The binder covers a mostly helical patch on a helix-turn-helix domain-containing protein from Intestinimonas. Nonpolar side chains and exposed backbone lie there among charged residues. The binder is a nanobody, and its three binding loops, CDR1 to CDR3, all reach this surface.

Target: MSEGFLERLKRLRKARKLSQERLAEAIGISYSAYRRYESGERDMPLTVAVRLADLFQVSLDELAGRKG

Starting binder: QVQLVESGGGSVQAGGSLRLSCAASGNTSKIRLMGWFRQGPGKEREGVASILRIIDMPYYTDSVKGRFTISQDNAKNTIYLQMNSLKPEDTAMYFCAGTTKVIFSYFNPADYEYWGRGTQVTVSS

Structure prediction before any mutation:
């Protein structure tokens, strides 16, 4: 995922004062996996990105920075 | 192994308020999502509001957004639905539901494993 995507994701998480651990649990993945996705150490699968978009009630386009 | 019991239903006039409660008992620690569904006369059961428990994240259908508020009290294993500015269209049997599944469509009844018996809400004009 792009740096912009990960930056926007981090902002959404922090705006709700959520730890990486709780967010990982909420979307059904391990804390270790989520931490690596958010840091950019590991590429985030599309399925995980969709789960995050749905959880935060934003579109994938919005999270990716693709607006008309 | 999980029981959901709704309370707080009744009759009110349009513009009024009601607060529903749903107490969960039994093996509740695995329930990830709880919510409210409703079924009006001659209609299919539809979602109203749900809450993702571990992060206290609420979700609302468009028809109730801004009028209804879902909340939880984890110490009591209870969720609430505060219903304000009630309309005759809100008349329905309201059901509490819960699921242990990791789901991303928050209002599909097929994804919910546990259901209460429902509580009637009647809003007269």
């Amino acid at each position: 995922m792009s740096e912009g995507f990960l930056e926007r994701l981090k902002r959404l998480r922090k705006a709700r004062k959520l730890s990486q651990e709780r967010l990982a649990e909420a979307i059904g993945i391990s804390y270790s996996a989520y931490r690596r996705y958010e840091s950019g150490e590991r590429d985030m699968p599309l399925t995980v990105a969709v789960r995050l978009a749905d959880l935060f009630q934003v579109s994938l386009d919005e999270l990716a920075g693709r607006k008309g | 192994q999980v029981q959901l019991v709704e309370s707080g239903g009744g009759s009110v006039q349009a513009g009024g308020s009601l607060r529903l409660s749903c107490a969960a008992s039994g093996n509740t620690s695995k329930i990830r999502l709880m919510g409210w569904f409703r079924q009006g006369p001659g209609k299919e059961r539809e979602g109203v509001a749900s809450i993702l428990r571990i992060i206290d994240m609420p979700y609302y259908t468009d028809s109730v957004k801004g009028r209804f508020t879902i909340s939880q009290d984890n110490a009591k294993n209870t969720i609430y639905l505060q219903m304000n500015s009630l309309k005759p269209e809100d008349t329905a049997m309201y059901f509490c539901a819960g699921t242990t599944k990791v789901i991303f469509s928050y209002f599909n009844p097929a994804d919910y494993e546990y259901w209460g018996r429902g509580t009637q809400v009647t809003v007269s004009s």

Numbering runs sequentially along each chain, not by an antibody scheme. All structures and binding changes here are computed, and none is confirmed by measurement. Each trial mutates the best design so far and is compared with it.

## Trial 1: CDR2

Should P58W/Y59S be avoided?

Result: Yes, predicted binding drops. Binder position 58 keeps its backbone hydrogen bond to target Q57. Serine at 59 also bonds to Q57, but loses tyrosine's packing on target L55 and Q57 and its bond to the L55 backbone. That may outweigh small packing gains elsewhere, though neither mutation is tested alone.

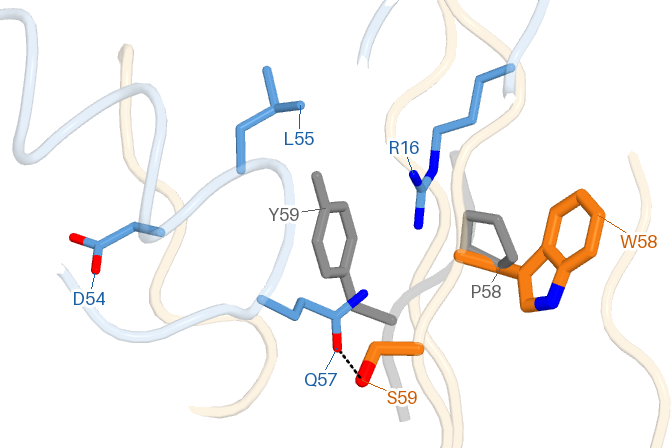
P58W/Y59S near target R16, D54, L55 and Q57, with old side chains gray, new ones orange and target residues blue. Only one of the repeated predictions is pictured each time, with dashes for its possible hydrogen bonds; the text follows the consensus of the predictions, so the two can differ.

## Trial 2: CDR2

Is P58H a favourable change for binding the target?

Result: It is predicted to be neutral. Histidine keeps proline's hydrogen bond to target Q57, which uses the binder's backbone and so may depend little on the side chain.

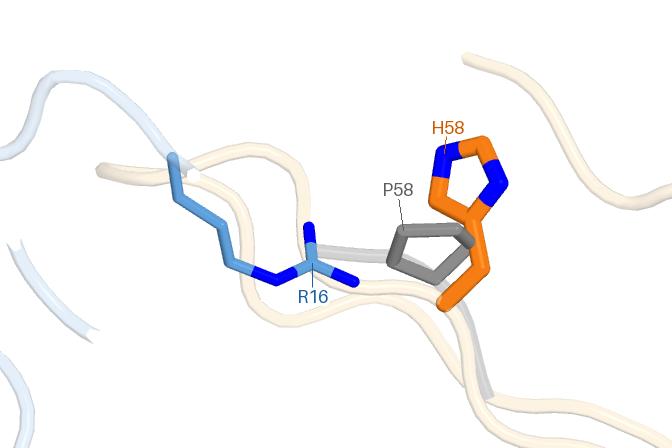
P58H beside target R16.

## Trial 3: CDR3

Should F104T be considered a gain-of-binding variant?

Result: No, computed binding is about the same. Phenylalanine lies against target I27, R51 and D54, while the smaller threonine reaches only R51. Binder V102 also picks up R51, perhaps compensating.

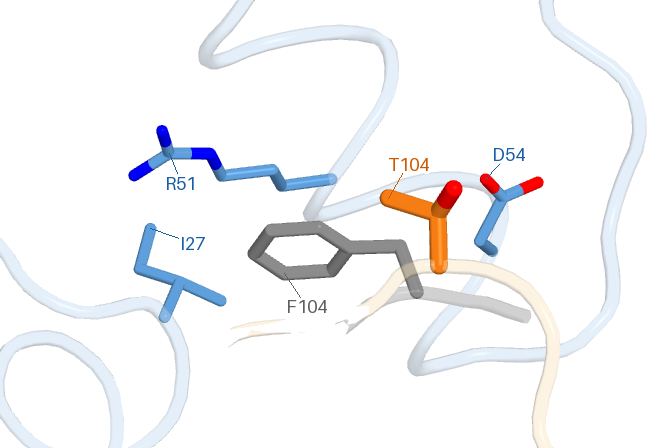
F104T with target I27, R51 and D54.

## Trial 4: CDR2

If we swap in I55V/Y59N, does the binder hold on any differently?

Result: Yes, its predicted hold weakens, and no reliable bound arrangement emerges. Binder I55 had nestled among target L18, R22, A26 and L55, with Y59 also covering L55. Both replacements are smaller, so either could leave a gap.

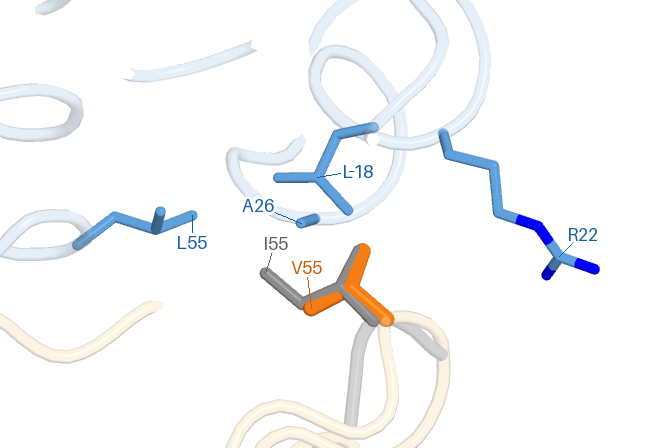
I55V among target L18, R22, A26 and L55.

## Trial 5: CDR2

Quick check on I54V/I55F: gain, loss, or wash?

Result: A large predicted loss, with the binder's placement left uncertain. Valine shortens the side chain that rested on target E25 and A26, while phenylalanine may crowd the neighbouring site by target L18. Their effects cannot be separated.

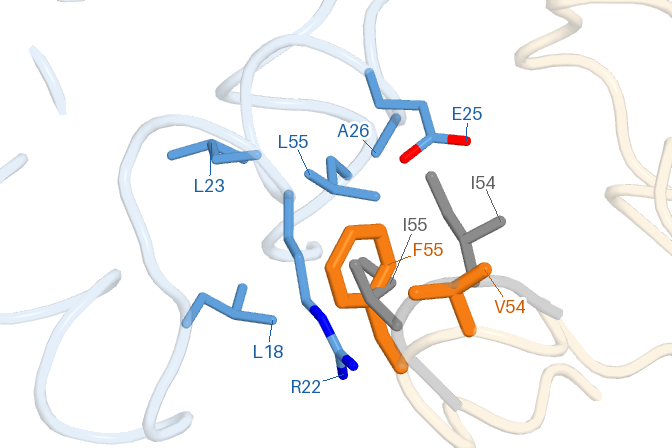
I54V/I55F near target L18, R22, E25, A26 and L55.

## Trial 6: CDR2 and CDR3

Should I55E/F104K be avoided?

Result: Yes, predicted binding falls sharply, and the complex cannot be modelled with confidence. Two nonpolar packing residues become charged. Burying glutamate against target L18 and L55 would probably be costly even with R22 nearby, but the lysine may contribute too.

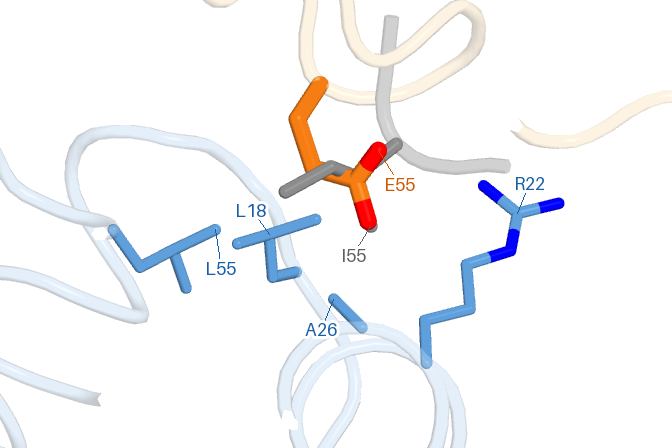
I55E among target L18, R22, A26 and L55.

## Trial 7: CDR2

Could you say whether M57L favours binding?

Result: No, it is predicted to be unfavourable. Methionine touches target R16 and F56. Leucine keeps R16 but trades F56 for L55, and binder P58 loses its backbone bond to target Q57. The flexible, unbranched methionine seems to fit better, so the best design so far is still the starting one.

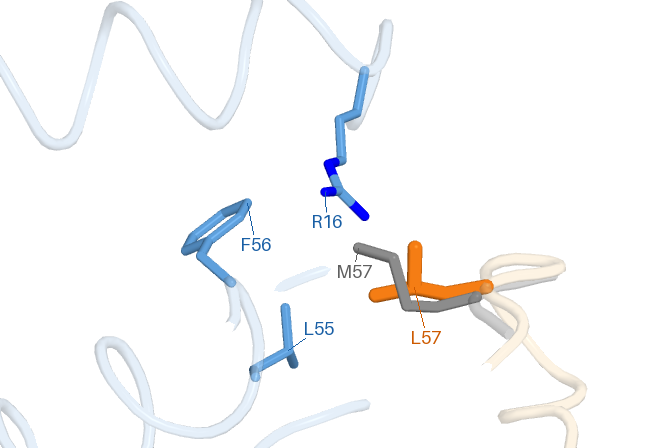
M57L with target R16, L55 and F56.

## Trial 8: CDR3

Does V102L count as a gain-of-binding variant?

Result: Yes, it gains predicted binding and is carried forward. Valine touches only target G28, whereas leucine also reaches I27. Glycine has no side chain to get in the way, and the extra carbon probably lets leucine cover more nonpolar surface beside it.

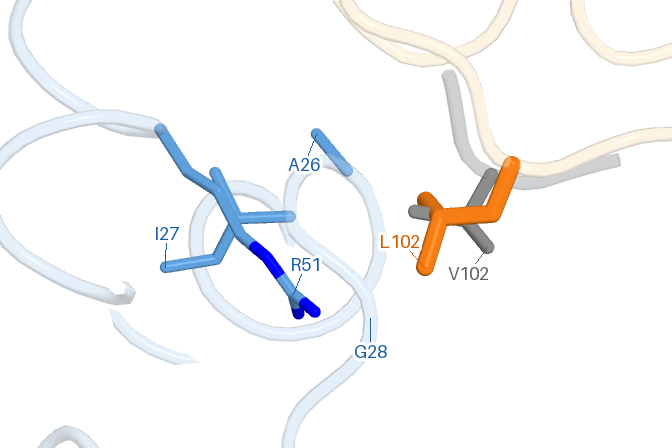
V102L near target A26, I27, G28 and R51.

## Trial 9: CDR3

With Y106E swapped in, does the binder's hold change?

Result: Yes, it is predicted to lose much of its hold, and no dependable binding pose remains. Tyrosine only grazes target D54 and L55. Glutamate may be repelled by D54, or the ring may be needed to support the binder's loop.

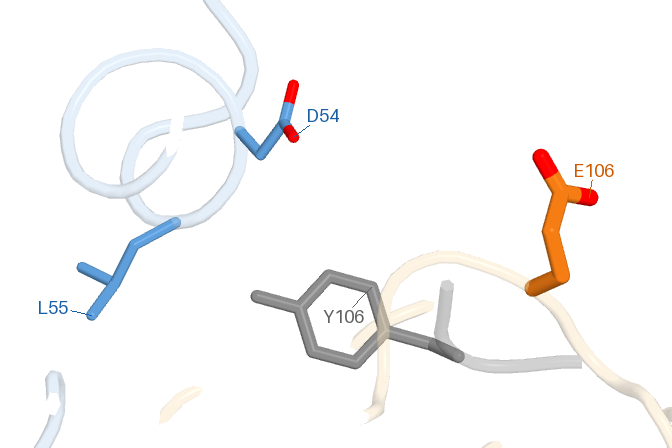
Y106E beside target D54 and L55.

## Trial 10: CDR3

Is S105T a gain, a loss, or a wash?

Result: A predicted gain, and it joins V102L in the best design so far. Neither serine nor threonine touches the target consistently, so contacts do not explain it. The branched threonine might steady the loop.

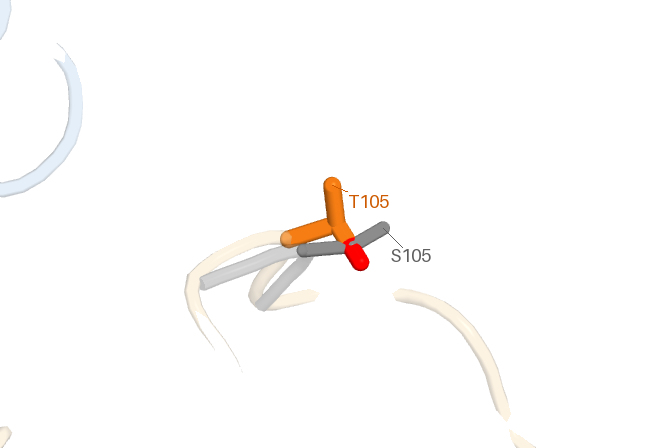
S105T, with no target residue close enough to draw.

## Trial 11: CDR2 and CDR3

Is Y59M/L102W one to avoid?

Result: Yes, computed binding drops steeply, leaving no trustworthy pose. Methionine lacks the hydroxyl to bond with the target's L55 backbone, and tryptophan may be too bulky where leucine met target I27 and G28. Either could be responsible.

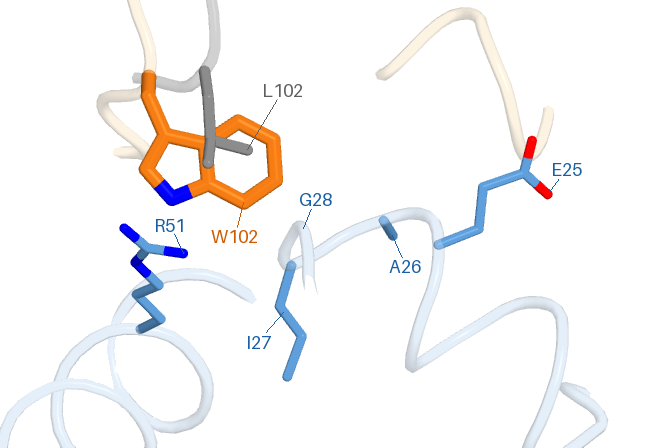
L102W near target E25, A26, I27, G28 and R51.

## Trial 12: CDR2

Would L52I be favourable for binding?

Result: It is predicted to be neither favourable nor harmful, and is not kept here. Both isomers rest on target L55, consistent with their similar size and chemistry. Binder M57 adds a contact with L55 to no clear benefit.

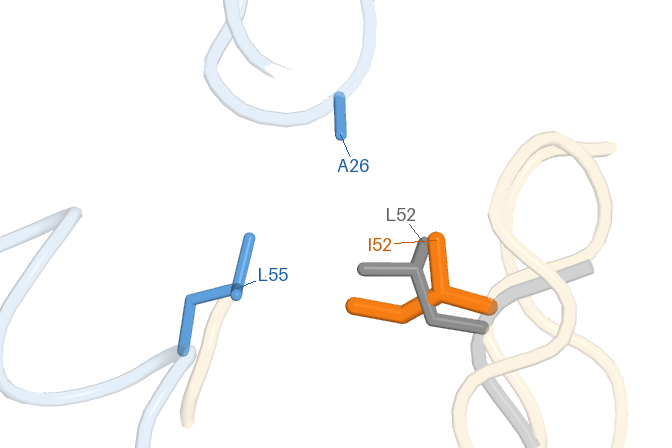
L52I beside target A26 and L55.

## Trial 13: CDR2

Should L52F be considered a gain-of-binding variant?

Result: No, it loses predicted binding. The ring meets target A26 instead of L55, although binder M57 picks up L55. Since isoleucine is tolerated, this spot appears to suit a compact aliphatic side chain.

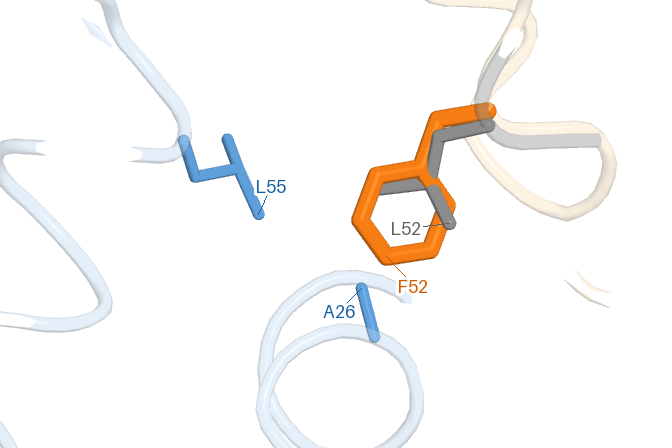
L52F beside target A26 and L55.

## Trial 14: CDR1

If we swap in K30S, does the binder hold on any differently?

Result: Not really; its predicted hold is much as before. Neither residue makes lasting contact with the target, so the lysine's charge seems dispensable.

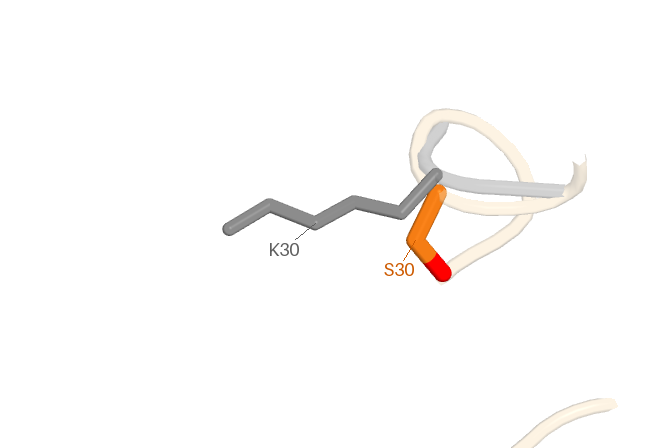
K30S, with no target residue near enough to show.

## Trial 15: CDR3

Quick check on T99V: gain, loss, or wash?

Result: A predicted loss. Neither residue has a stable target contact, and binder R32 even regains a bond to the target's E25 backbone, so the interface offers no explanation. Threonine's hydroxyl may help shape the loop.

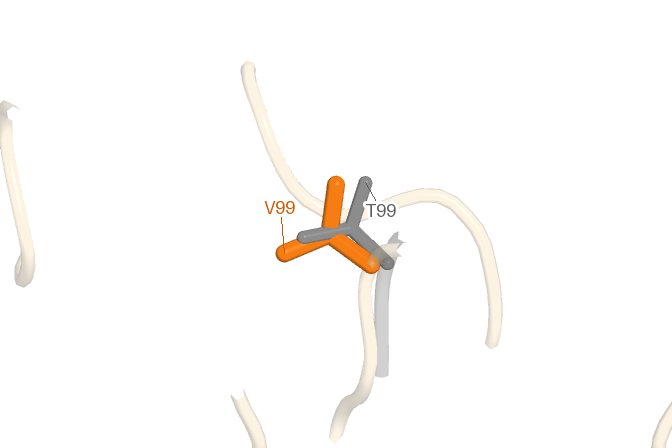
T99V, with no target residue within drawing range.

## Trial 16: CDR2 and CDR3

Should L52I/Y106F be avoided?

Result: No, it boosts predicted binding, and both mutations are kept. I52 stays on target L55, while F106 brushes Q57 as well as D54 and L55. Binder M57 and F104 add packing on L55, and R32 bonds to the target's E25 backbone. L52I alone was neutral, which points to removal of the tyrosine hydroxyl, by itself or in combination.

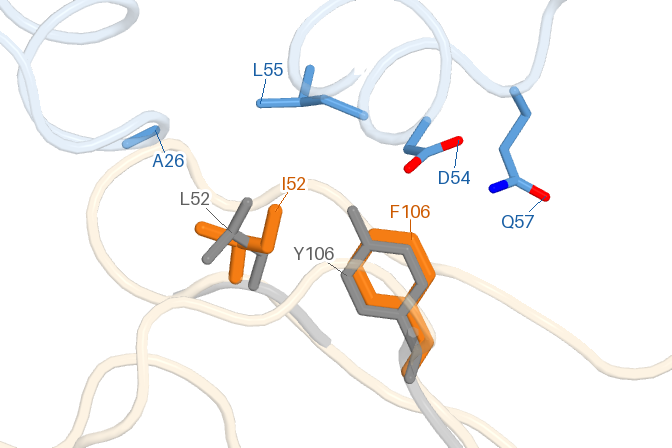
L52I/Y106F near target A26, D54, L55 and Q57.

## Trial 17: CDR1

Is R32D a favourable change?

Result: No, it is predicted to be strongly unfavourable. Arginine donates hydrogen bonds to the backbone of target E25 and A26, and aspartate makes no steady contact. It is shorter, cannot donate those bonds and may be repelled by E25.

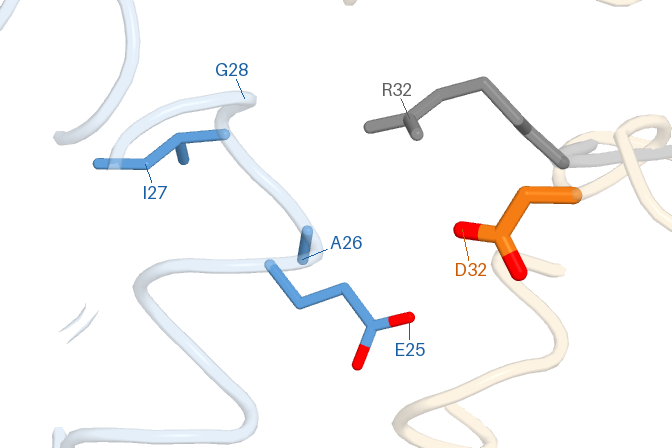
R32D with target E25, A26, I27 and G28.

## Trial 18: CDR3

Does L102Y/F106Y qualify as a gain-of-binding variant?

Result: No, the computed loss is large. Y102 adds target A26 to I27 and G28, but Y106 no longer reaches Q57. Binder R32 loses its bond to target E25, and F104 leaves target L55. This undoes part of trial 16, and the bulk at 102 may add to the cost.

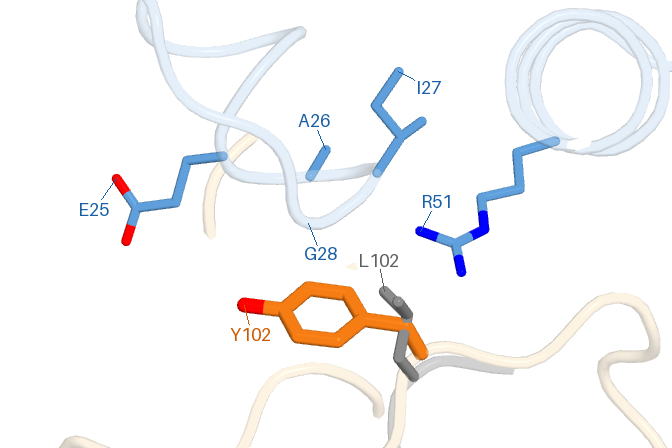
L102Y near target E25, A26, I27, G28 and R51.

## Trial 19: CDR3

With L102T swapped in, does the binder hold on differently?

Result: Yes, its modelled hold is weaker. Threonine keeps target I27 but loses G28. Like valine, it seems too short to span both, and it is more polar.

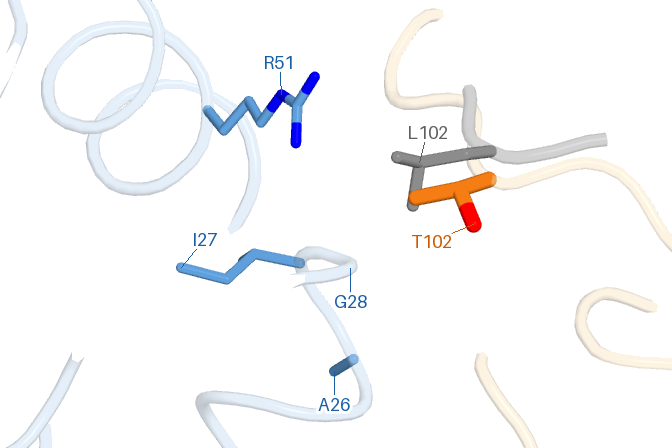
L102T near target A26, I27, G28 and R51.

## The overall best

The best design comes from trial 16 and carries L52I/V102L/S105T/Y106F. It is predicted to bind far better than the start, with a confidently modelled interface.

Final binder: QVQLVESGGGSVQAGGSLRLSCAASGNTSKIRLMGWFRQGPGKEREGVASIIRIIDMPYYTDSVKGRFTISQDNAKNTIYLQMNSLKPEDTAMYFCAGTTKLIFTFFNPADYEYWGRGTQVTVSS

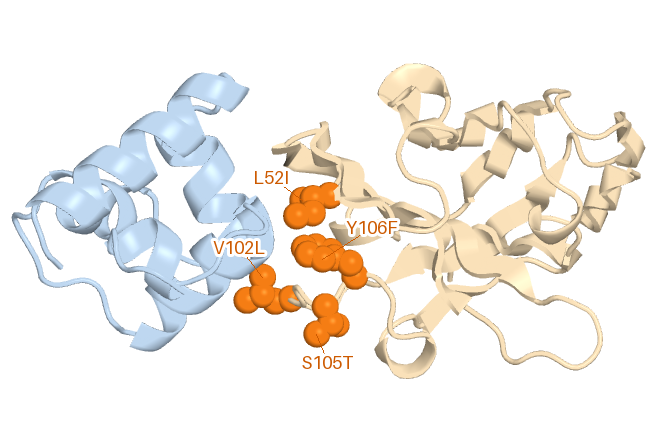
The final complex, with the target pale blue, the binder pale orange and side chains that differ from the start as orange spheres.

## What does this target want from a binder?

The predictions favour nonpolar packing around target L55, supplied by binder I52, I55, M57, Y59 and F104, together with hydrogen bonds to the target's backbone. Binder R32 bonds to E25 and A26, and Y59 bonds to L55. Keeping I54, I55 and Y59 looks prudent, although they were changed only in double mutants.

Elsewhere on the binder, the predictions favour leucine or isoleucine at 52, methionine at 57 to reach target F56, and leucine at 102 to span target I27 and G28. Phenylalanine appears to suit 106, and threonine is preferred at 99 and 105 despite making no steady contact. Positions 30, 58 and 104 each tolerate the one single substitution tried.

The predictions argue against acidic residues at 32 or 106, phenylalanine at 52, leucine at 57 and shorter side chains at 102. With less certainty, they also discourage large aromatic rings at 102 and a change of size or charge at 55.